# A minibinder against a hemerythrin-like domain

The surface covered by the binder lay on a hemerythrin-like domain-containing protein, where a helical face of mixed hydrophobic and charged side chains adjoins the N-terminal loop. All the structures and outcomes here come from computational prediction, and none from experiment.

Target: MERKMMPVAPLMIEHRLIERMIKAISNELTHIETTGEINPGFVDMAVDFIRTYTDHCHHGKEEEILFRDLQDKPLSEDLRVTLNELIEEHRKGRQMVAELVAAKEEYIRGRRESVSRIVACMRYLVDFYPVHIEKEDQHFFLPCMRYFTQDEKDAMLQEEYDFDRNLVHDKYRTIVENVEGATAGKKA

Starting binder, 92 residues: QERNRELRELIRELAEKIERKEFDIPDIREQLRELIELFGARIGDDGDPSDLSEAIEELEELFEELENADEDQADDVLDELYAILIIIEAAI

Predicted complex (target, then binder):
């Protein structure tokens, strides 16, 4: 007798680790506000976590599997509005991480005014992700499951496992292709 | 309400111990037993037990599996317990 997990369970589990990283970012933000010093290594680790784990892996499964399959369902008006909000929230999160990276690069170049931009970006992320996660966990994931048959849920769960298995290969394939493109441009 | 808040807090505490690997098996087993008893008391009060009754049955199955598991089996049981705790927390 094999117990089958709901497909939203892996997504909610991933939220728990994301929340731990957000707490770490919040603690670092307090340290920055006390000392005025930026740790670029911490920022790099936080950005890597958010871009890979939170966005590439977690939001990737949400968008390419769950949100894709919800498009064809007769969602209530409230759930349809929430779906659109979540999609836009993913985009906004990506934009804010890009702004954090840009501000960190200015800081490394010695531009002290970038400290306030780094703080603003980190503050935004610390405030943003808990609200985004609560919306999904408390108001969206479980109500959406009522629109799927058990067979559809099992297929979604299997796609999530396949997505995770391929993630490392897809990530590093893209890195190689980017390096190859940069090298080709330099042969002149 | 207050009972759901208390249940949520206990669930989160147990789930955090499992996630962080900050436990010993007897302690996890005892906290799971306490959680199962609290769910049993809540169902008697509310009278709408279907989703929670299924969850309690799964928790009871995992409690017995954990009691009988060797070291290798215990990790698999704890992974299943963690997933169920996450779902229950969101549902209540």
């Amino acid at each position: 007798m094999e117990r089958k997990m709901m497909p939203v369970a892996p997504l909610m589990i991933e939220h728990r680790l994301i929340e731990r990283m957000i707490k770490a970012i919040s603690n670092e933000l307090t340290h920055i506000e006390t000392t005025g010093e930026i740790n670029p290594g911490f920022v790099d680790m936080a950005v890597d976590f958010i871009r890979t784990y939170t966005d590439h892996c977690h939001h990737g499964k949400e968008e390419e599997i769950l949100f894709r399959d919800l498009q064809d369902k007769p969602l209530s008006e409230d759930l349809r509005v929430t779906l659109n909000e979540l999609i836009e929230e993913h985009r906004k999160g990506r934009q804010m991480v890009a702004e954090l990276v840009a501000a960190k690069e200015e800081y490394i170049r010695g531009r002290r005014e970038s400290v306030s931009r780094i703080v603003a970006c980190m503050r935004y992320l610390v405030d943003f992700y808990p609200v985004h996660i609560e919306k999904e966990d408390q108001h969206f994931f479980l109500p959406c499951m009522r629109y799927f048959t058990q067979d559809e849920k099992d297929a979604m769960l299997q796609e999530e496992y396949d997505f995770d298995r391929n993630l490392v290969h897809d990530k590093y394939r893209t890195i190689v292709e980017n390096v190859e493109g940069a090298t080709a441009g330099k042969k002149a | 309400q207050e009972r759901n808040r208390e249940l949520r807090e206990l669930i989160r505490e147990l789930a955090e111990k499992i996630e962080r690997k900050e436990f010993d098996i007897p302690d996890i087993r005892e906290q799971l037993r306490e959680l199962i008893e609290l769910f049993g008391a809540r169902i008697g009060d509310d009278g709408d037990p279907s989703d929670l009754s299924e969850a309690i049955e799964e928790l009871e199955e995992l409690f017995e599996e954990l009691e009988n598991a060797d070291e290798d089996q215990a990790d698999d049981v704890l992974d299943e317990l963690y997933a169920i705790l996450i779902i229950i927390e969101a549902a209540i």

At the outset, the binder's helix 4 lay against target Met5, Ala9, Met12, Ile13 and Arg16. Helix 1 met target Arg20, and helix 3 offered glutamates to target Arg3. Each design changed the incumbent, the best binder so far, and was compared with it.

## Helix 4 and the helical face

With E80Q and I87V, predicted affinity went up, and this design became the incumbent. Binder position 80 gave up its salt bridge to target Arg3, while Val87 kept target Ala9 and added Met12 and Leu142. The whole binder shifted, gaining a bridge to target Lys153 and losing one to Arg20, so neither change could be credited alone.

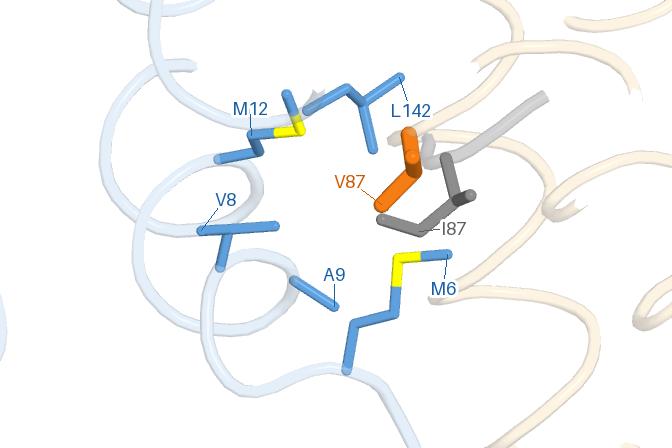
I87V beside target Ala9, Met12 and Leu142, with the old side chain gray, the new one orange and target residues blue. Here and below, any dashes link polar atoms that lie close in one sampled model; the text counts only contacts that most of the models share.

I read D79Y with I86L as a large predicted gain, and both were kept. Binder Asp79 had lacked a stable partner, whereas Tyr79 lay against target Met5 and Ile13, plausibly burying hydrophobic surface. Leu86 retained the isoleucine's neighbors, target Met12, Ile13 and Arg16. The binder moved again, recovering the bridge to target Arg20 and dropping that to Lys153.

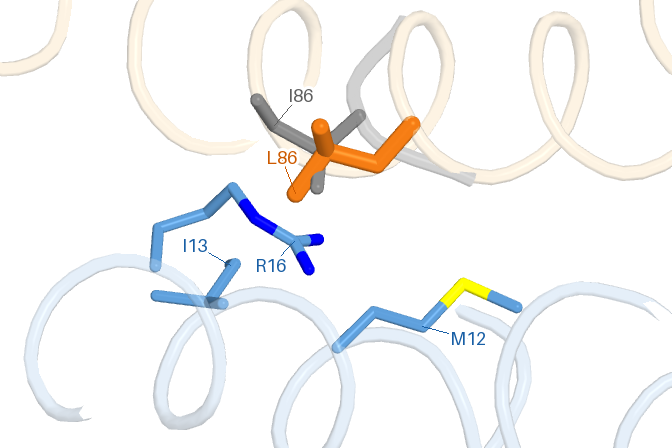
I86L with target Met12, Ile13 and Arg16.

After R20Y, D51S and A90V, predicted affinity was neither gained nor lost, and the incumbent stayed. Binder Tyr20 removed a like-charge pairing with target Arg20, and Val90 reached beyond target Leu142 to Met12 and Gln138. Ser51, however, forfeited a salt bridge to target Arg146.

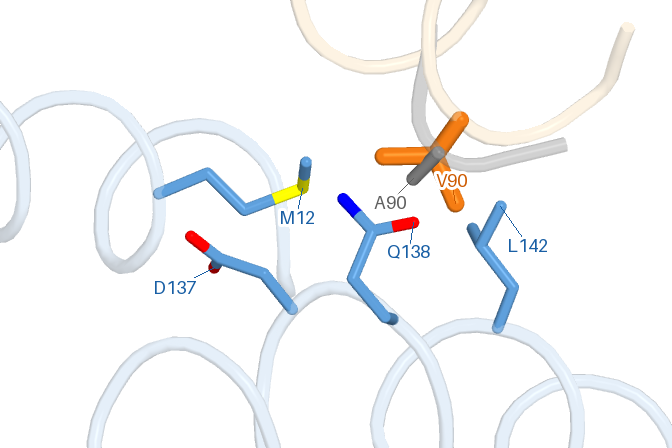
A90V among target Met12, Asp137, Gln138 and Leu142.

For L62N with A83V, the prediction was strongly unfavorable. Binder position 62 lost target Arg3, and Val83 only grazed target Ala9 and Ile13 where alanine had rested on Met5. Binder Tyr79 also lost both its partners, suggesting that the branched valine may have propped helix 4 away from the surface.

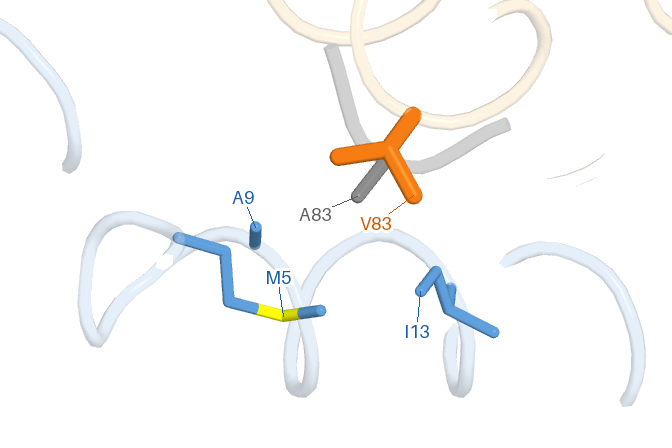
A83V near target Met5, Ala9 and Ile13.

R12F, E19D and Y82D sent predicted affinity down. Binder Phe12 replaced a like-charge approach to target Arg16 with packing, and Asp19 still bridged to target Arg20. Asp82 remained against target Ile13, and I suspect that a carboxylate suited this hydrocarbon less than a ring had.

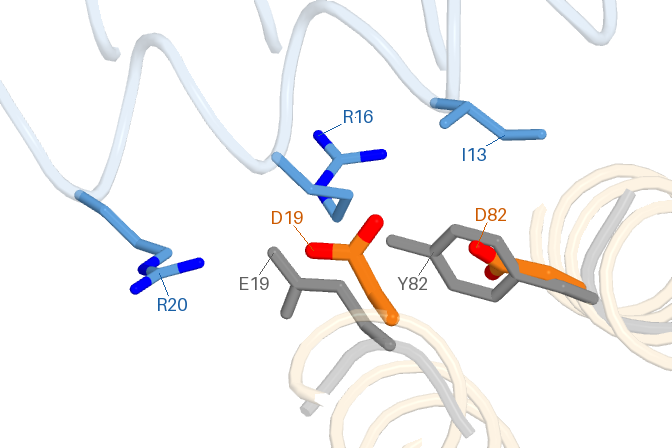
E19D and Y82D with target Ile13, Arg16 and Arg20.

E58N, Y82H and A83G looked like a gain in modelled binding and were carried forward. On helix 3, Asn58 traded a salt bridge with target Arg3 for a hydrogen bond to the backbone of target Lys4. Binder His82 kept a ring on target Ile13. Gly83 made little contact but perhaps left room, as binder Gln80 now settled against target Met5.

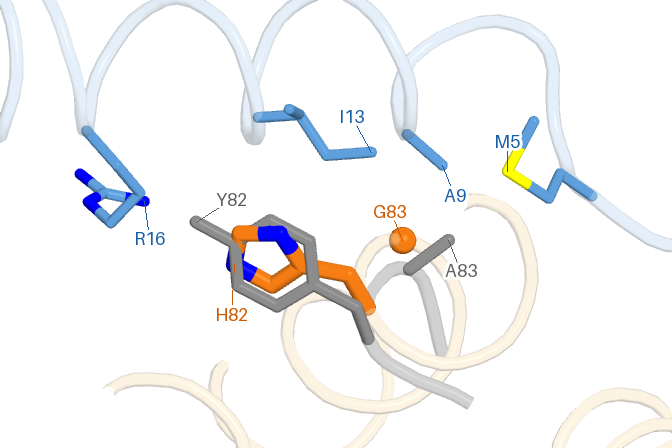
A83G and Y82H near target Met5, Ala9, Ile13 and Arg16.

As a result of D48A, L86Y and A90V, much predicted affinity was lost. Binder loop position 48 had no steady partner either way, and Val90 filled out against target Met12, Gln138 and Leu142. Tyr86 kept the leucine's three neighbors, so the contacts did not explain the drop. Its bulk was my suspect, since valine at 90 had been tolerated before.

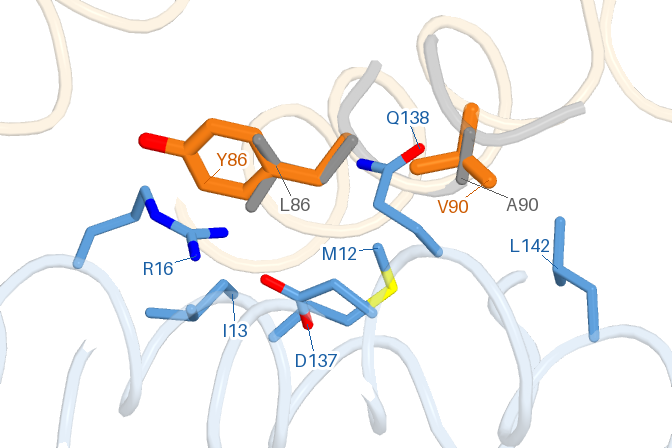
L86Y and A90V with target Met12, Ile13, Arg16, Gln138 and Leu142.

## The rim and the N-terminal loop

The predicted effect of D51S with V77I was neutral, leaving the incumbent in place. Binder Ser51 lost the bridge to target Arg146 and most of its contact with Met6. On helix 4, Ile77 reached target Met1, which valine had not, possibly offsetting that loss.

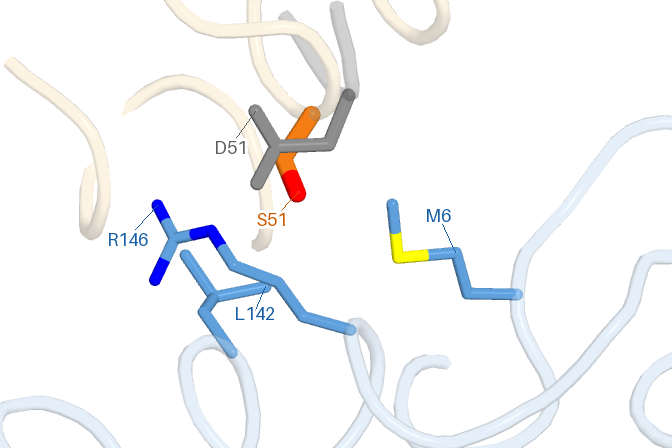
D51S near target Met6, Leu142 and Arg146.

With E19H and E61S, predicted affinity stayed flat. Binder His19 exchanged the salt bridge to target Arg20 for a hydrogen bond and added contact with target Leu17. Ser61 hydrogen-bonded to target Lys4, which glutamate had only brushed. Exposed polar bonds compete with water and may have added little.

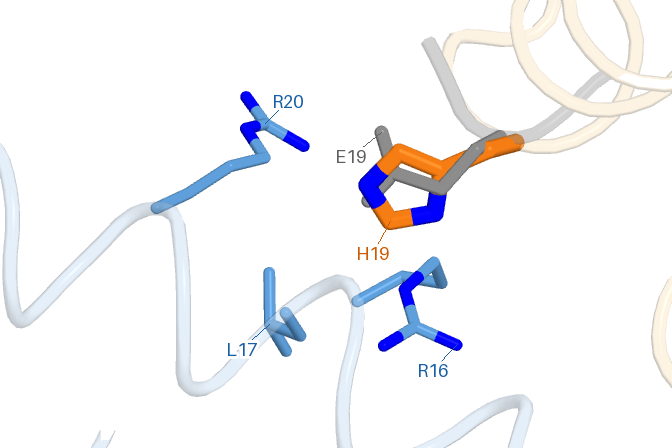
E19H with target Arg16, Leu17 and Arg20.

I saw E61S with E65D as a non-event for predicted binding. Binder Ser61 again bonded to target Lys4, and the shorter Asp65 preserved the salt bridge to that lysine. A new hydrogen bond from binder Gln80 to the backbone of target Glu2 brought no evident return.

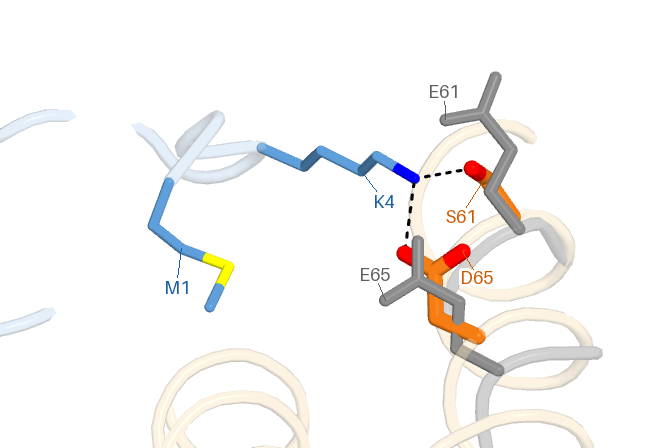
E61S and E65D near target Met1 and Lys4.

Through I84N and A90V, predicted affinity was gained, and this design took over as incumbent. Binder Asn84 swapped packing on target Lys4 and Met5 for a hydrogen bond to the Lys4 backbone. Val90 engaged target Met12, Gln138 and Leu142, which alanine had scarcely reached. Salt bridges also formed from binder Glu54 to target Lys153 and binder Asp76 to target Arg3. Earlier Val90 designs had not advanced, so Asn84 or the pairing may have mattered.

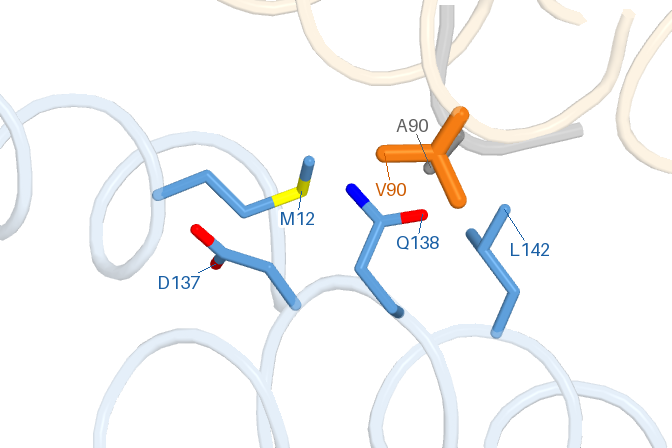
A90V against target Met12, Asp137, Gln138 and Leu142.

D51S with E65D drew a neutral prediction and was not kept. Binder Ser51 lost the bridge to target Arg146 but retained Met6 and added Leu142, while Asp65 still paired with target Lys4. The Arg146 bridge appeared dispensable.

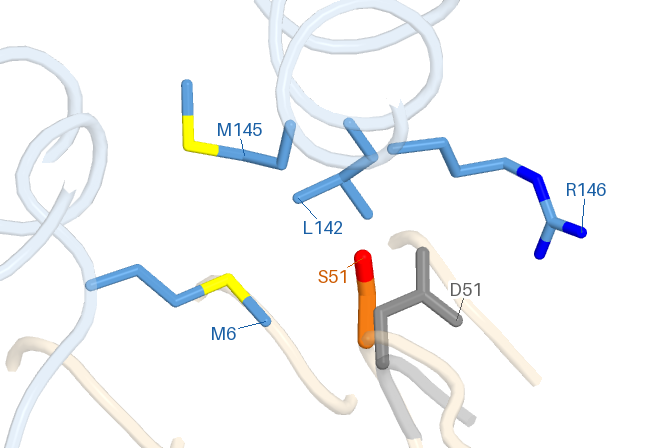
D51S with target Met6, Leu142, Met145 and Arg146.

R20Y and D51S left predicted affinity level. Binder Ser51 made the same trade, and Tyr20 lay against target Arg20 without the like charge, though binder Glu19 lost its packing there. Any repulsion between the two arginines had seemingly been mild.

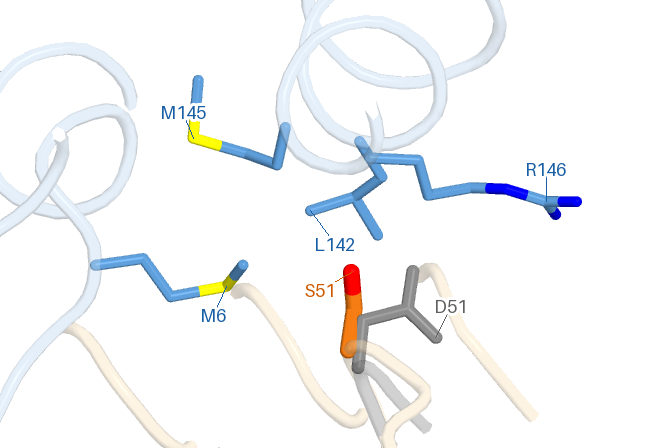
D51S beside target Met6, Leu142, Met145 and Arg146.

To my eye, D51Y, E61Y and Q80K made no real difference to modelled binding. Binder Tyr51 covered target Met6 and Leu142 but gave up Arg146, and Tyr61 still lay on target Lys4. Lys80 moved its backbone hydrogen bond from target Lys4 to Arg3. The binder's salt bridges to both residues disappeared, perhaps offset by aromatic packing.

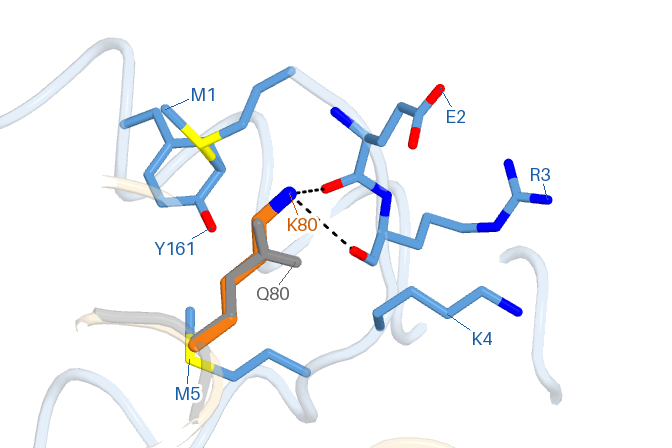
Q80K along target Met1 through Met5.

With E19F, E65D and D76S, affinity was predicted neither to rise nor to fall. Binder Phe19 traded the bridge to target Arg20 for broader packing on Arg16, Leu17 and Arg20. Asp65 held target Lys4, while Ser76 let go of target Arg3, as did binder Tyr79 and Gln80. That arginine seemed a secondary anchor.

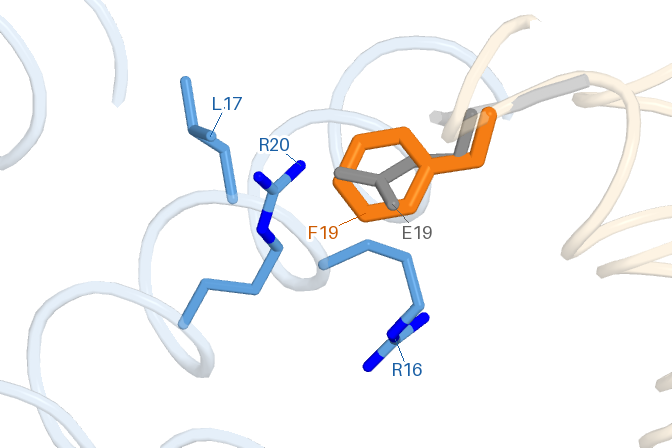
E19F against target Arg16, Leu17 and Arg20.

N58D, L62Y and E65D were judged unfavorable for predicted binding. All three helix 3 positions lost touch with target Lys4, and the bridges to target Arg146 and Lys153 went too. Asp65 had been tolerated repeatedly, pointing to the other two changes. Aspartate lacks asparagine's amide donor for a backbone bond, and tyrosine may have been too bulky.

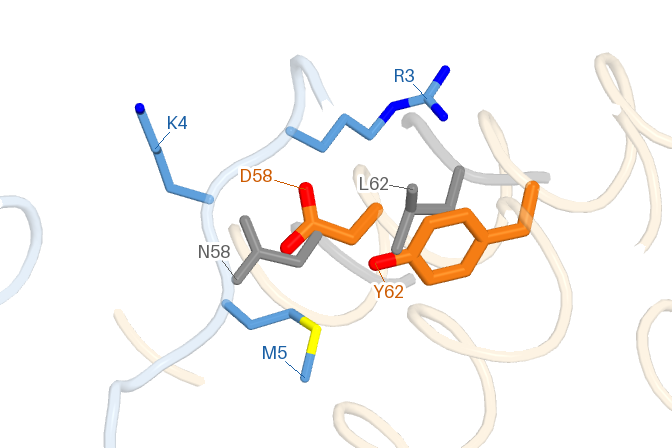
N58D and L62Y near target Arg3, Lys4 and Met5.

Under E65Y and Q80E, predicted affinity fell. Binder Tyr65 abandoned the bridge to target Lys4 for contact with Met1. Glu80 kept target Met5 but lost Arg3 and the Lys4 backbone bond, and binder Asp76 and Tyr79 also released that arginine. Unlike glutamine or lysine, glutamate could not donate a side-chain hydrogen bond, which may have loosened the loop.

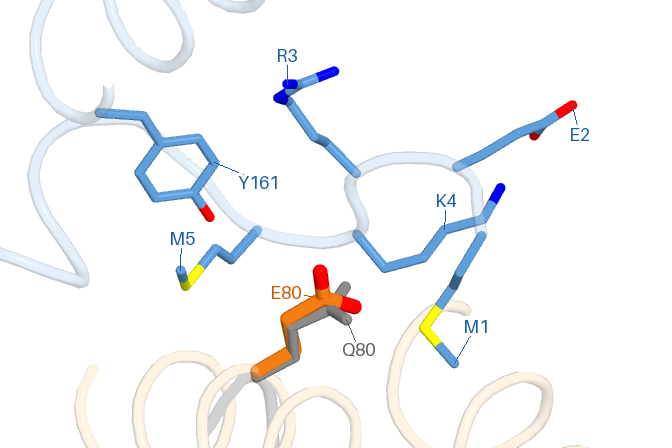
Q80E along target Met1 through Met5.

I counted E19R with E61K as a loss in predicted binding. Binder Arg19 turned a salt bridge with target Arg20 into a like-charge encounter, and Lys61 put another positive charge against target Lys4. Uncharged replacements had been tolerated at both positions, so repulsion was the likely cause.

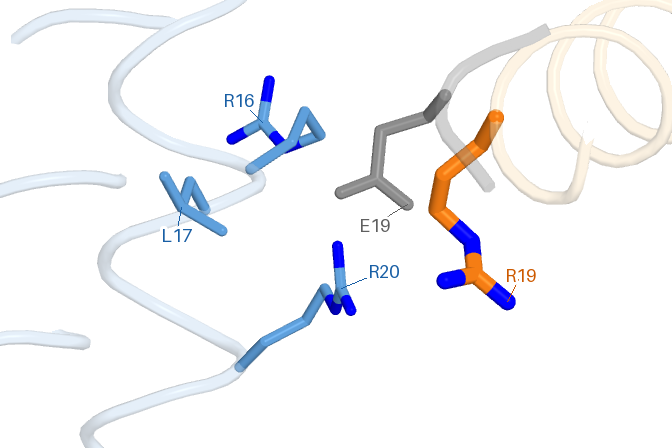
E19R facing target Arg16, Leu17 and Arg20.

## The whole interface

The best design was the incumbent established by I84N and A90V, which also carried E58N, D79Y, E80Q, Y82H, A83G, I86L and I87V. Its interface was modelled with confidence, and its predicted binding far exceeded that of the starting binder.

Final binder: QERNRELRELIRELAEKIERKEFDIPDIREQLRELIELFGARIGDDGDPSDLSEAIENLEELFEELENADEDQADDVLYQLHGNLLVIEVAI

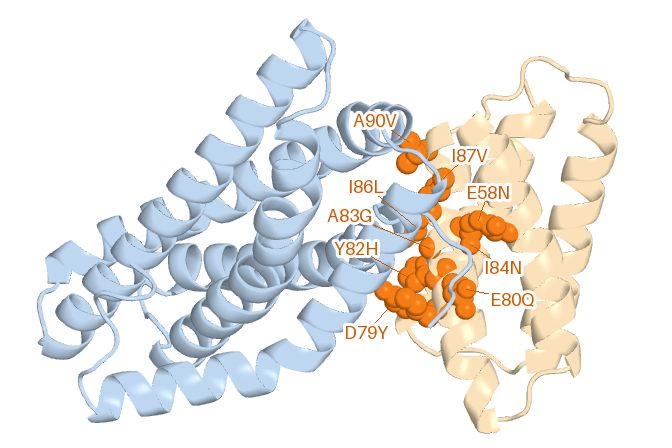
The final complex, with the target pale blue, the binder pale orange and side chains that differ from the start shown as orange spheres.

Although changes always came in groups, the predictions favored a snug helix 4. That meant tyrosine at binder position 79 over target Met5 and Ile13, a ring at 82, very little side chain at 83, and compact aliphatics at 86, 87 and 90 across target Met12, Ile13 and Leu142. For the target's loop, they favored amides at binder positions 58, 80 and 84, all hydrogen-bonding to the Lys4 backbone. At the basic rim, binder positions 19, 51, 61 and 76 accepted acidic or uncharged residues, and 65 accepted either acid.

The predictions argued against combinations that added bulk at binder positions 83 or 86, replaced Leu62, placed acids at 58, 80 or 82, or set new positive charges opposite target Arg20 and Lys4.